# Mutating a minibinder against the Probable Fe(2+)-trafficking protein

Target, the Probable Fe(2+)-trafficking protein: MTRTVMCRKYQEELPGLERPPYPGAKGQDIFEHISQKAWADWQKHQTMLINEKRLNMMNAEDRKFLQAEMDKFFAGEEYAQAEGYVPPAE

Starting minibinder: SNPMKRELARLKKKVIEIQVFINFAKRLLKKSPKYAPALVRGLKQSLTDADEIERKVKSKKIKRKVKRQRKELEKIWRRIKKIIAKQ

Structure prediction before any mutation:
Amino acid sequence: MTRTVMCRKYQEELPGLERPPYPGAKGQDIFEHISQKAWADWQKHQTMLINEKRLNMMNAEDRKFLQAEMDKFFAGEEYAQAEGYVPPAE
Amino acid sequence: SNPMKRELARLKKKVIEIQVFINFAKRLLKKSPKYAPALVRGLKQSLTDADEIERKVKSKKIKRKVKRQRKELEKIWRRIKKIIAKQ
Repeated sequence: MTRTVMCRKYQEELPGLERPPYPGAKGQDIFEHISQKAWADWQKHQTMLINEKRLNMMNAEDRKFLQAEMDKFFAGEEYAQAEGYVPPAE
Repeated sequence: SNPMKRELARLKKKVIEIQVFINFAKRLLKKSPKYAPALVRGLKQSLTDADEIERKVKSKKIKRKVKRQRKELEKIWRRIKKIIAKQ
């Protein structure tokens, strides 16, 4: 009964969102291609960014920064390498 | 057609969309603080749109409306920030 999507972030079929998280083309793209898990993981990551970098949404540069981070996060595996994060060795 | 009228209509549509978001965010936060992280994207977009409207629109009436909307968005941001800081 739960709809699934091929999750762009995790590259597997996973439960999708019940509805687009916000209106417009980008919200529809998330609805069609991003799993509940990936969306929840983004919200955790967003919270960490806001708290650790003391982002202020009233500041335009901070909004641009957060948007760029969101775009990287949902583009998949490239996030870990672009922000100076070093993935664990295999 | 008239590019100035089309641009004004586009900006007026954004004023409406900002108000829709404000009302939506207030309803969700009243239901539960758990919705706060999900509202950040709409808040971000609404504030960016407010910046554009204030920069481009000459009408004092529209500018006053958007300035009031910005104050509402700031209140929503403060609520969201307080909730997120507890995590």

All structures and effects on binding described here are predicted by computation, and none has been measured.

## Around the target's M58 and R63

Q: The first variant puts D51Q/R70Y into the starting binder. How does it compare?

A: It comes out far behind in the prediction. In the starting design, binder D51 on helix 2 forms a salt bridge with target R63, while binder R70 on helix 3 only grazes target M58. The variant cannot be placed on the target with confidence, so its contacts are unknown. Glutamine lacks the negative charge that pairs with arginine, which is a plausible cause, but the tyrosine may contribute too. The starting sequence remains the working design.

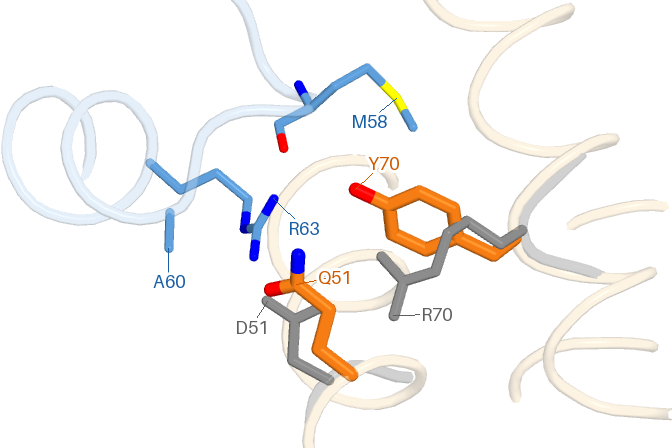
D51Q/R70Y laid onto the starting pose, with old side chains in gray, new ones in orange and target M58, A60 and R63 in blue. Here and below, any dashes link polar atoms that lie close in one sampled model; a bond that most other predictions lack is treated as absent in the text.

Q: What happens with A38Q/L47F, which enlarges two side chains on helix 2?

A: The variant scores below the working design and is set aside. Binder A38 only brushes target Q43, whereas Q38 rests against target W39 and Q43 and makes a backbone hydrogen bond with the latter. Binder F47 meets the same target residues as the leucine did: M57, M58 and R63. These contacts do not explain the decline, and they show that touching more of the target need not improve a design.

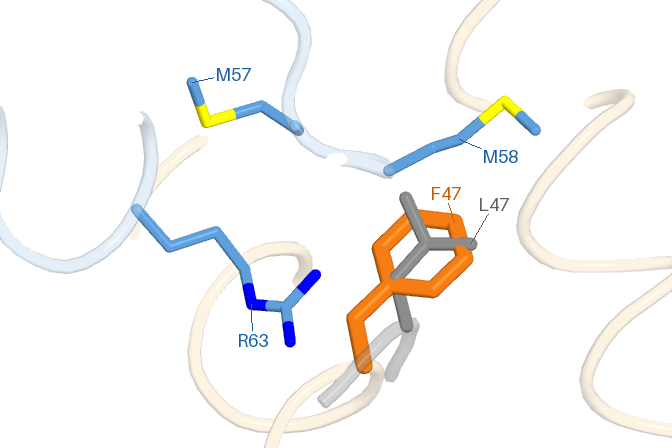
Binder L47F beside target M57, M58 and R63.

## The target surface from I50 to M58

Q: How does L43Q/I84V fare?

A: The modelled interface deteriorates sharply, and neither mutation is kept. In the working design, binder L43 lies against target M57, and binder I84 sits on target I50 with a backbone hydrogen bond to N51. No reliable pose emerges for the variant. A polar glutamine would be a poor partner for methionine, and valine has less reach than isoleucine. Weaker hydrophobic contact at either site could therefore be responsible.

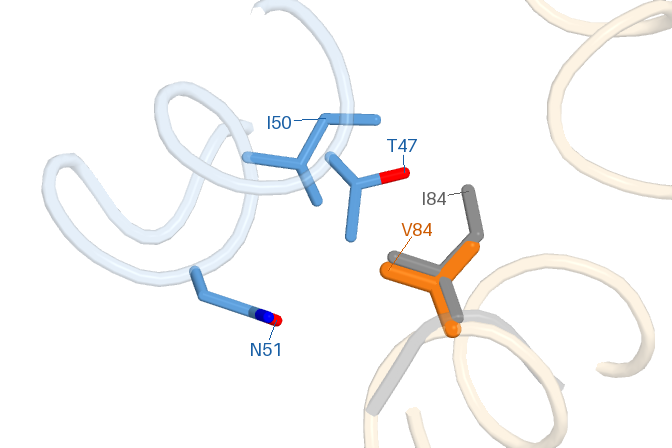
Binder I84V with target T47, I50 and N51.

Q: K44R/W77Q exchanges one basic residue for another and an aromatic ring for an amide. Where does it rank?

A: It scores far below the working design, which stays as it is. Binder K44 runs along target R63 and Q67 and hydrogen-bonds to Q67. Binder W77 covers the target loop of N56, M57 and M58 and hydrogen-bonds to N56. The variant's placement is too uncertain to give new contacts. Glutamine probably cannot replace the broad face of tryptophan, although the bulkier head of arginine at position 44 may also be unwelcome.

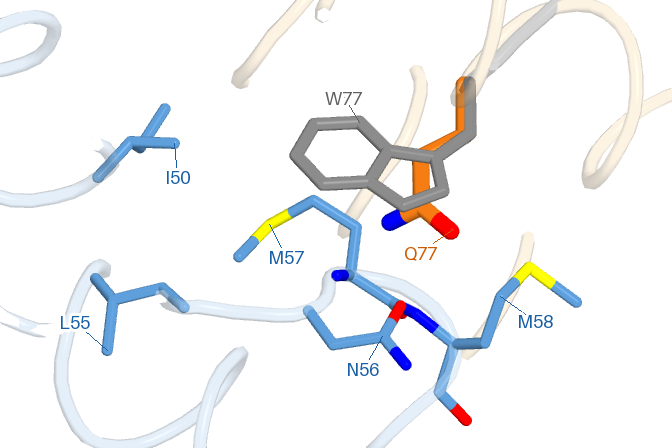
Binder W77Q laid onto the working design's pose, with target I50, L55, N56, M57 and M58.

## Where helix 2 passes the target's R63

Q: What does L47W/D51S do to the prediction?

A: This variant falls a long way behind and is dropped. Binder L47 touches target M57, M58 and R63, but W47 keeps only M58. Binder S51 has no lasting contact in place of the salt bridge from D51 to target R63. The binder also shifts its pose, and its E74 leaves target M58. An oversized ring, the missing charge pair or both could account for the movement.

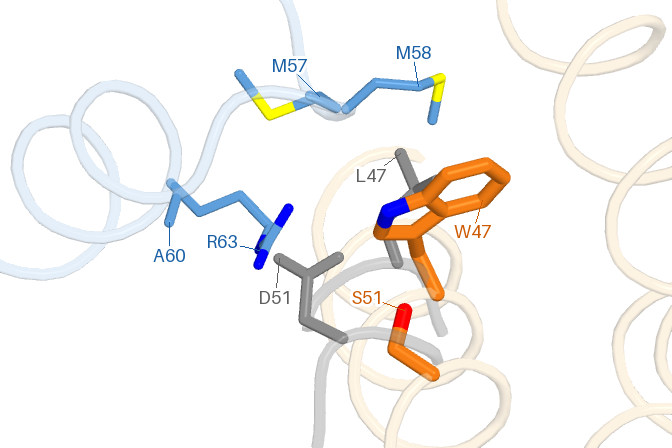
Binder L47W/D51S with target M57, M58, A60 and R63.

Q: What is the result of F24R/K44T, with one mutation on helix 1 and one on helix 2?

A: The modelled interface improves, and both mutations enter the working design. Binder F24 had no stable contact, and R24 sits near target R19, a meeting of like charges with no obvious benefit. Binder T44 gives up the lysine's contact and hydrogen bond with target Q67 and lies against M57 and R63. A short, uncharged side chain may suit the space beside the positive R63 better than lysine does, though the pair does not show which mutation helps.

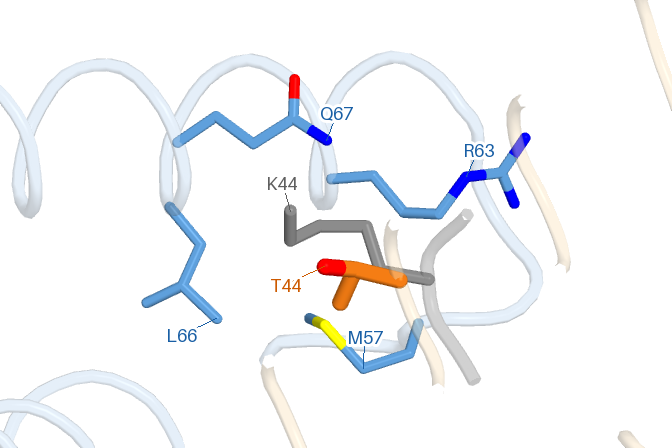
Binder K44T among target M57, R63, L66 and Q67.

Q: With F24R/K44T in place, how does S32D/L47F compare?

A: It comes out about level, so the working design is unchanged. Binder position 32 lies in a loop and makes no consistent target contact as serine or aspartate. Binder F47 preserves the leucine's contacts with target M57, M58 and R63. Phenylalanine thus appears tolerable here, which suggests that the decline with A38Q/L47F came from A38Q or depended on the earlier sequence.

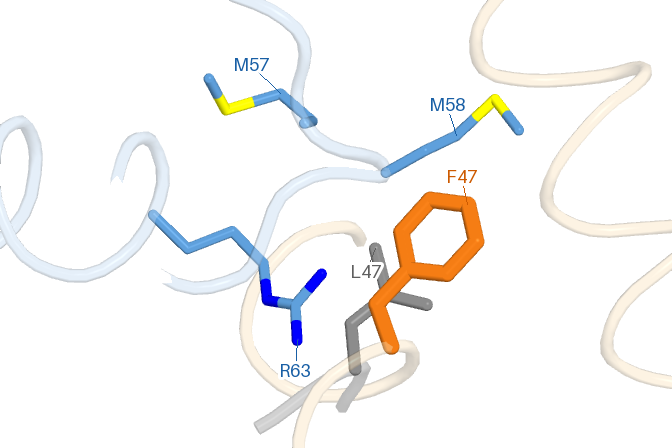
Binder L47F facing target M57, M58 and R63.

## Near the target's Y22, M58 and Q43

Q: G42I/E74A adds a side chain on helix 2 and shortens one on helix 3. What follows?

A: The prediction hardly moves, and the pair is not adopted. Binder I42 leans on target Y22, which the glycine scarcely reached, and binder A74 still touches target M58 as the glutamate did. Binder R24 also ceases to lie near target R19. Unless opposing effects cancel, neither the added contact nor the charge at position 74 counts for much.

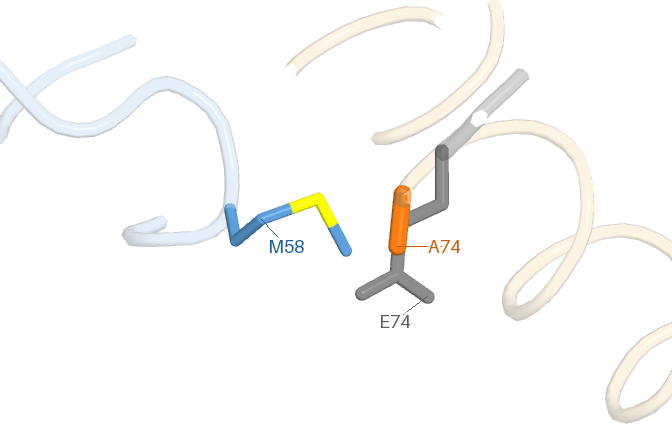
Binder E74A next to target M58.

Q: And if G42I has a different partner, in P37W/G42I?

A: That combination scores below the working design and is discarded. Binder P37 contacts target Q43 and makes a backbone hydrogen bond to Q46, while W37 retains only the Q43 contact. This time binder I42 merely skims target Y22, as glycine did. Binder R41 loses its contact with target W39, and binder R24 is again away from target R19. Since G42I was tolerated alongside E74A, the tryptophan is the likelier cause, perhaps because its bulk changes how helix 2 sits.

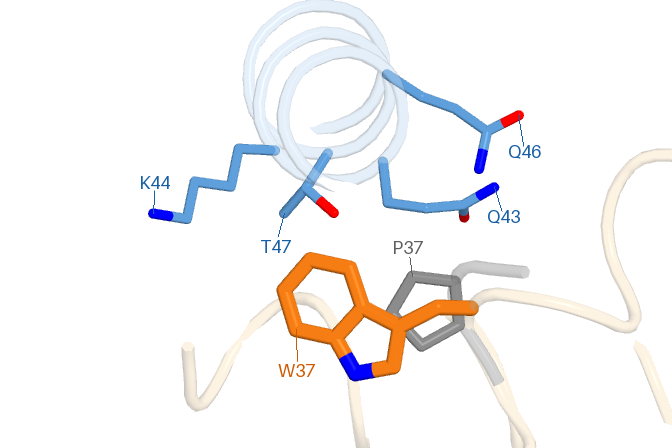
Binder P37W with the target's Q43, K44, Q46 and T47.

## The target's T47, I50 and methionine loop

Q: How does the design respond to T44A/I84L?

A: It comes out ahead in the prediction, and both mutations are carried forward. Binder A44 keeps the contact with target R63 and lets go of M57. Binder L84 retains the contact with target I50 and the backbone hydrogen bond to N51, and also reaches T47. Meanwhile binder R41 gains contact with target Q67 and loses a hydrogen bond to Y22. Leucine may fit this target helix better, or alanine may let helix 2 settle more comfortably, but the two effects are not separated.

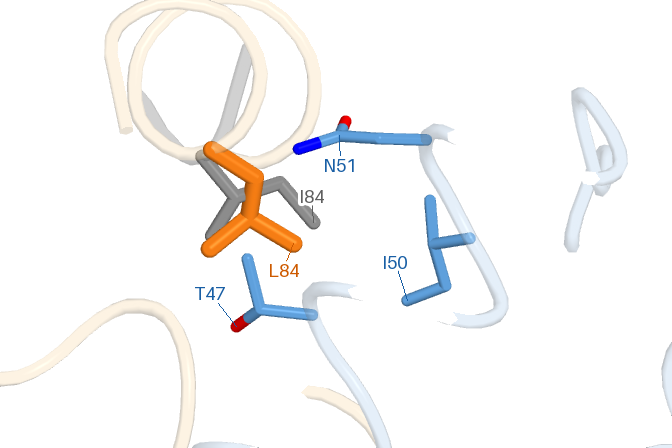
Binder I84L against target T47, I50 and N51.

Q: R24N/L43Y removes a charge and adds an aromatic ring. What is the outcome?

A: The modelled interface deteriorates, so the working design keeps R24 and L43. Binder N24 has no persistent contact, ending the like-charge approach to target R19. Binder Y43 touches target M58 as well as the leucine's partner M57, but binder L47 loses M57. Relieving a repulsion would not usually hurt, so one reading is that the larger tyrosine disturbs its neighbour's fit against the methionines.

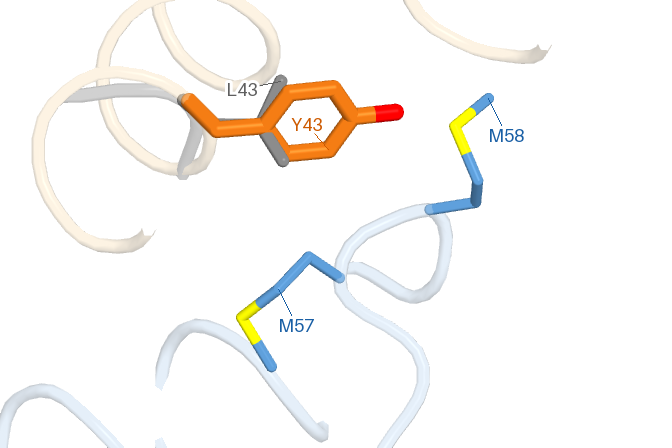
Binder L43Y beside target M57 and M58.

Q: What does L84F do on its own?

A: It comes out behind, and leucine stays. Binder F84 still lies against target T47 and I50, but the backbone hydrogen bond to target N51 is gone. With a single mutation, the decline can be assigned to this position. The rigid ring probably holds the end of helix 3 in a way that no longer allows that bond.

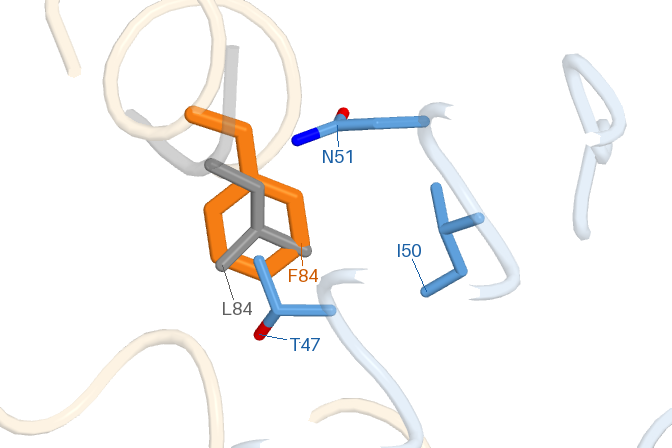
Binder L84F near target T47, I50 and N51.

Q: E74G removes a side chain altogether. How does it rank?

A: It scores about the same as the working design, which retains E74. The glutamate rests on target M58, whereas binder G74 makes only glancing contact. Together with the earlier alanine variant, this suggests that the contact is peripheral. Even glycine, which tends to destabilize helices, has no clear predicted cost here.

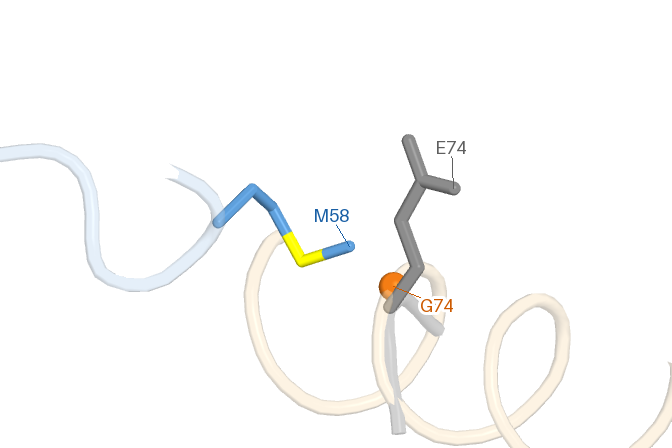
Binder E74G alongside target M58.

## Between the target's Y22 and M70

Q: What is the effect of R41M on helix 2?

A: The variant scores above the working design and takes its place. Binder R41 contacts target Y22, W39, Q67 and M70 and hydrogen-bonds to Q67. Binder M41 loses that bond but keeps those neighbours and adds target W42 and L66. The gain belongs to this mutation alone. The site is largely aromatic and aliphatic, so a flexible, nonpolar side chain probably fills it without the cost of burying a charge.

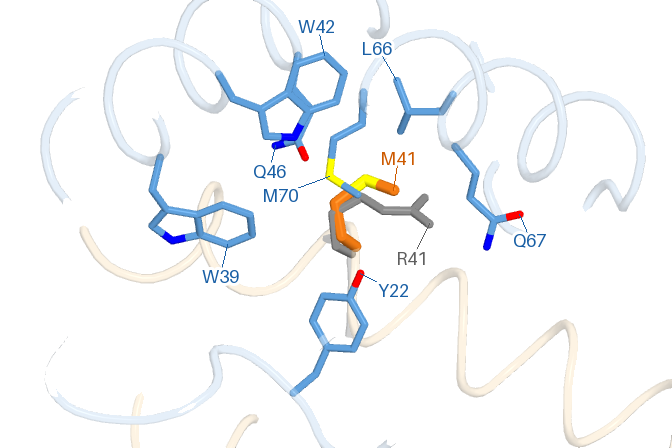
Binder R41M among target Y22, W39, W42, Q46, L66, Q67 and M70.

## Helix 1 and binder position 47

Q: Now that the working design has M41, how does E17S/L47M perform?

A: The two designs are roughly tied, and the mutations are left out. Binder S17 touches target P23 just as the glutamate did. Binder M47 keeps target M58 and R63 but loses M57, while binder W77 picks up target I50. Small losses and gains may balance, and methionine seems an acceptable substitute for leucine.

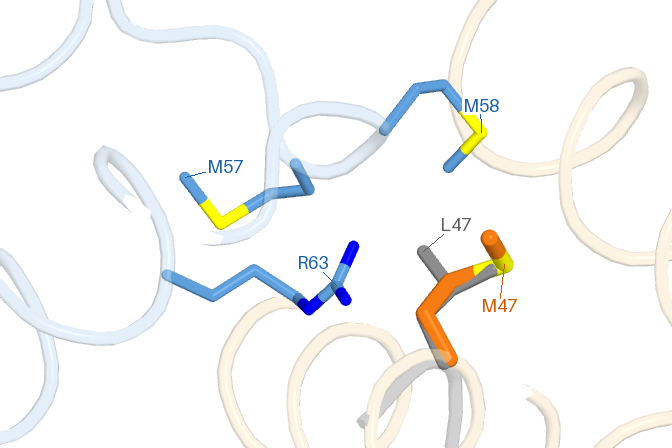
Binder L47M with target M57, M58 and R63.

Q: Where does I18V/L47F land?

A: There is no appreciable change in the prediction, and the working design stands. Binder position 18 has no regular target contact with either side chain. Binder F47 again matches the leucine's contacts with target M57, M58 and R63, and binder Q87 loses target T47 without evident cost. As with S32D/L47F, the ring appears to fit without adding anything.

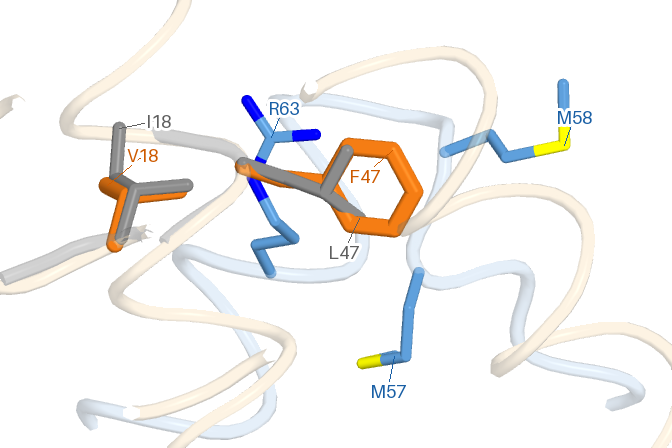
Binder I18V/L47F, shown with target M57, M58 and R63.

## The interface as a whole

The best design of the series carries F24R/R41M/K44A/I84L relative to the start. It comes out far ahead of the starting design in the prediction, and its interface is modelled with confidence.

Final sequence: SNPMKRELARLKKKVIEIQVFINRAKRLLKKSPKYAPALVMGLAQSLTDADEIERKVKSKKIKRKVKRQRKELEKIWRRIKKILAKQ

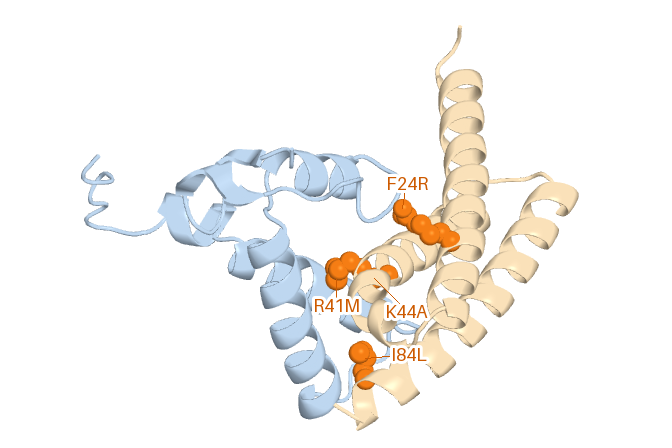
The final complex, with the target in pale blue, the binder in pale orange and the side chains that differ from the start as orange spheres.

The predictions favor a largely nonpolar face on binder helices 2 and 3, with side chains sized to their sites. The clearest evidence is for methionine over arginine at binder position 41, among target Y22, W39, W42, L66 and M70, and for leucine over phenylalanine at position 84, beside target T47, I50 and N51.

The evidence from paired mutations is less direct. It favors a small, uncharged residue at binder position 44 and an acidic D51, both next to target R63. It also supports keeping binder P37 by target Q43 and Q46, binder L43 on target M57, and binder W77 across the target loop from N56 to M58. Binder position 47 appears to accept leucine, methionine or phenylalanine, while position 74 needs no particular side chain among those tried.

The changes to avoid are phenylalanine at binder position 84 and, less certainly, tryptophan at 37 or 47, glutamine at 38, tyrosine or glutamine at 43, and loss of the ring at 77 or the charge at 51. Overall, the predictions favor filling the target's hydrophobic patches while preserving the salt bridge to its R63 and the backbone hydrogen bonds to its Q46 and N51.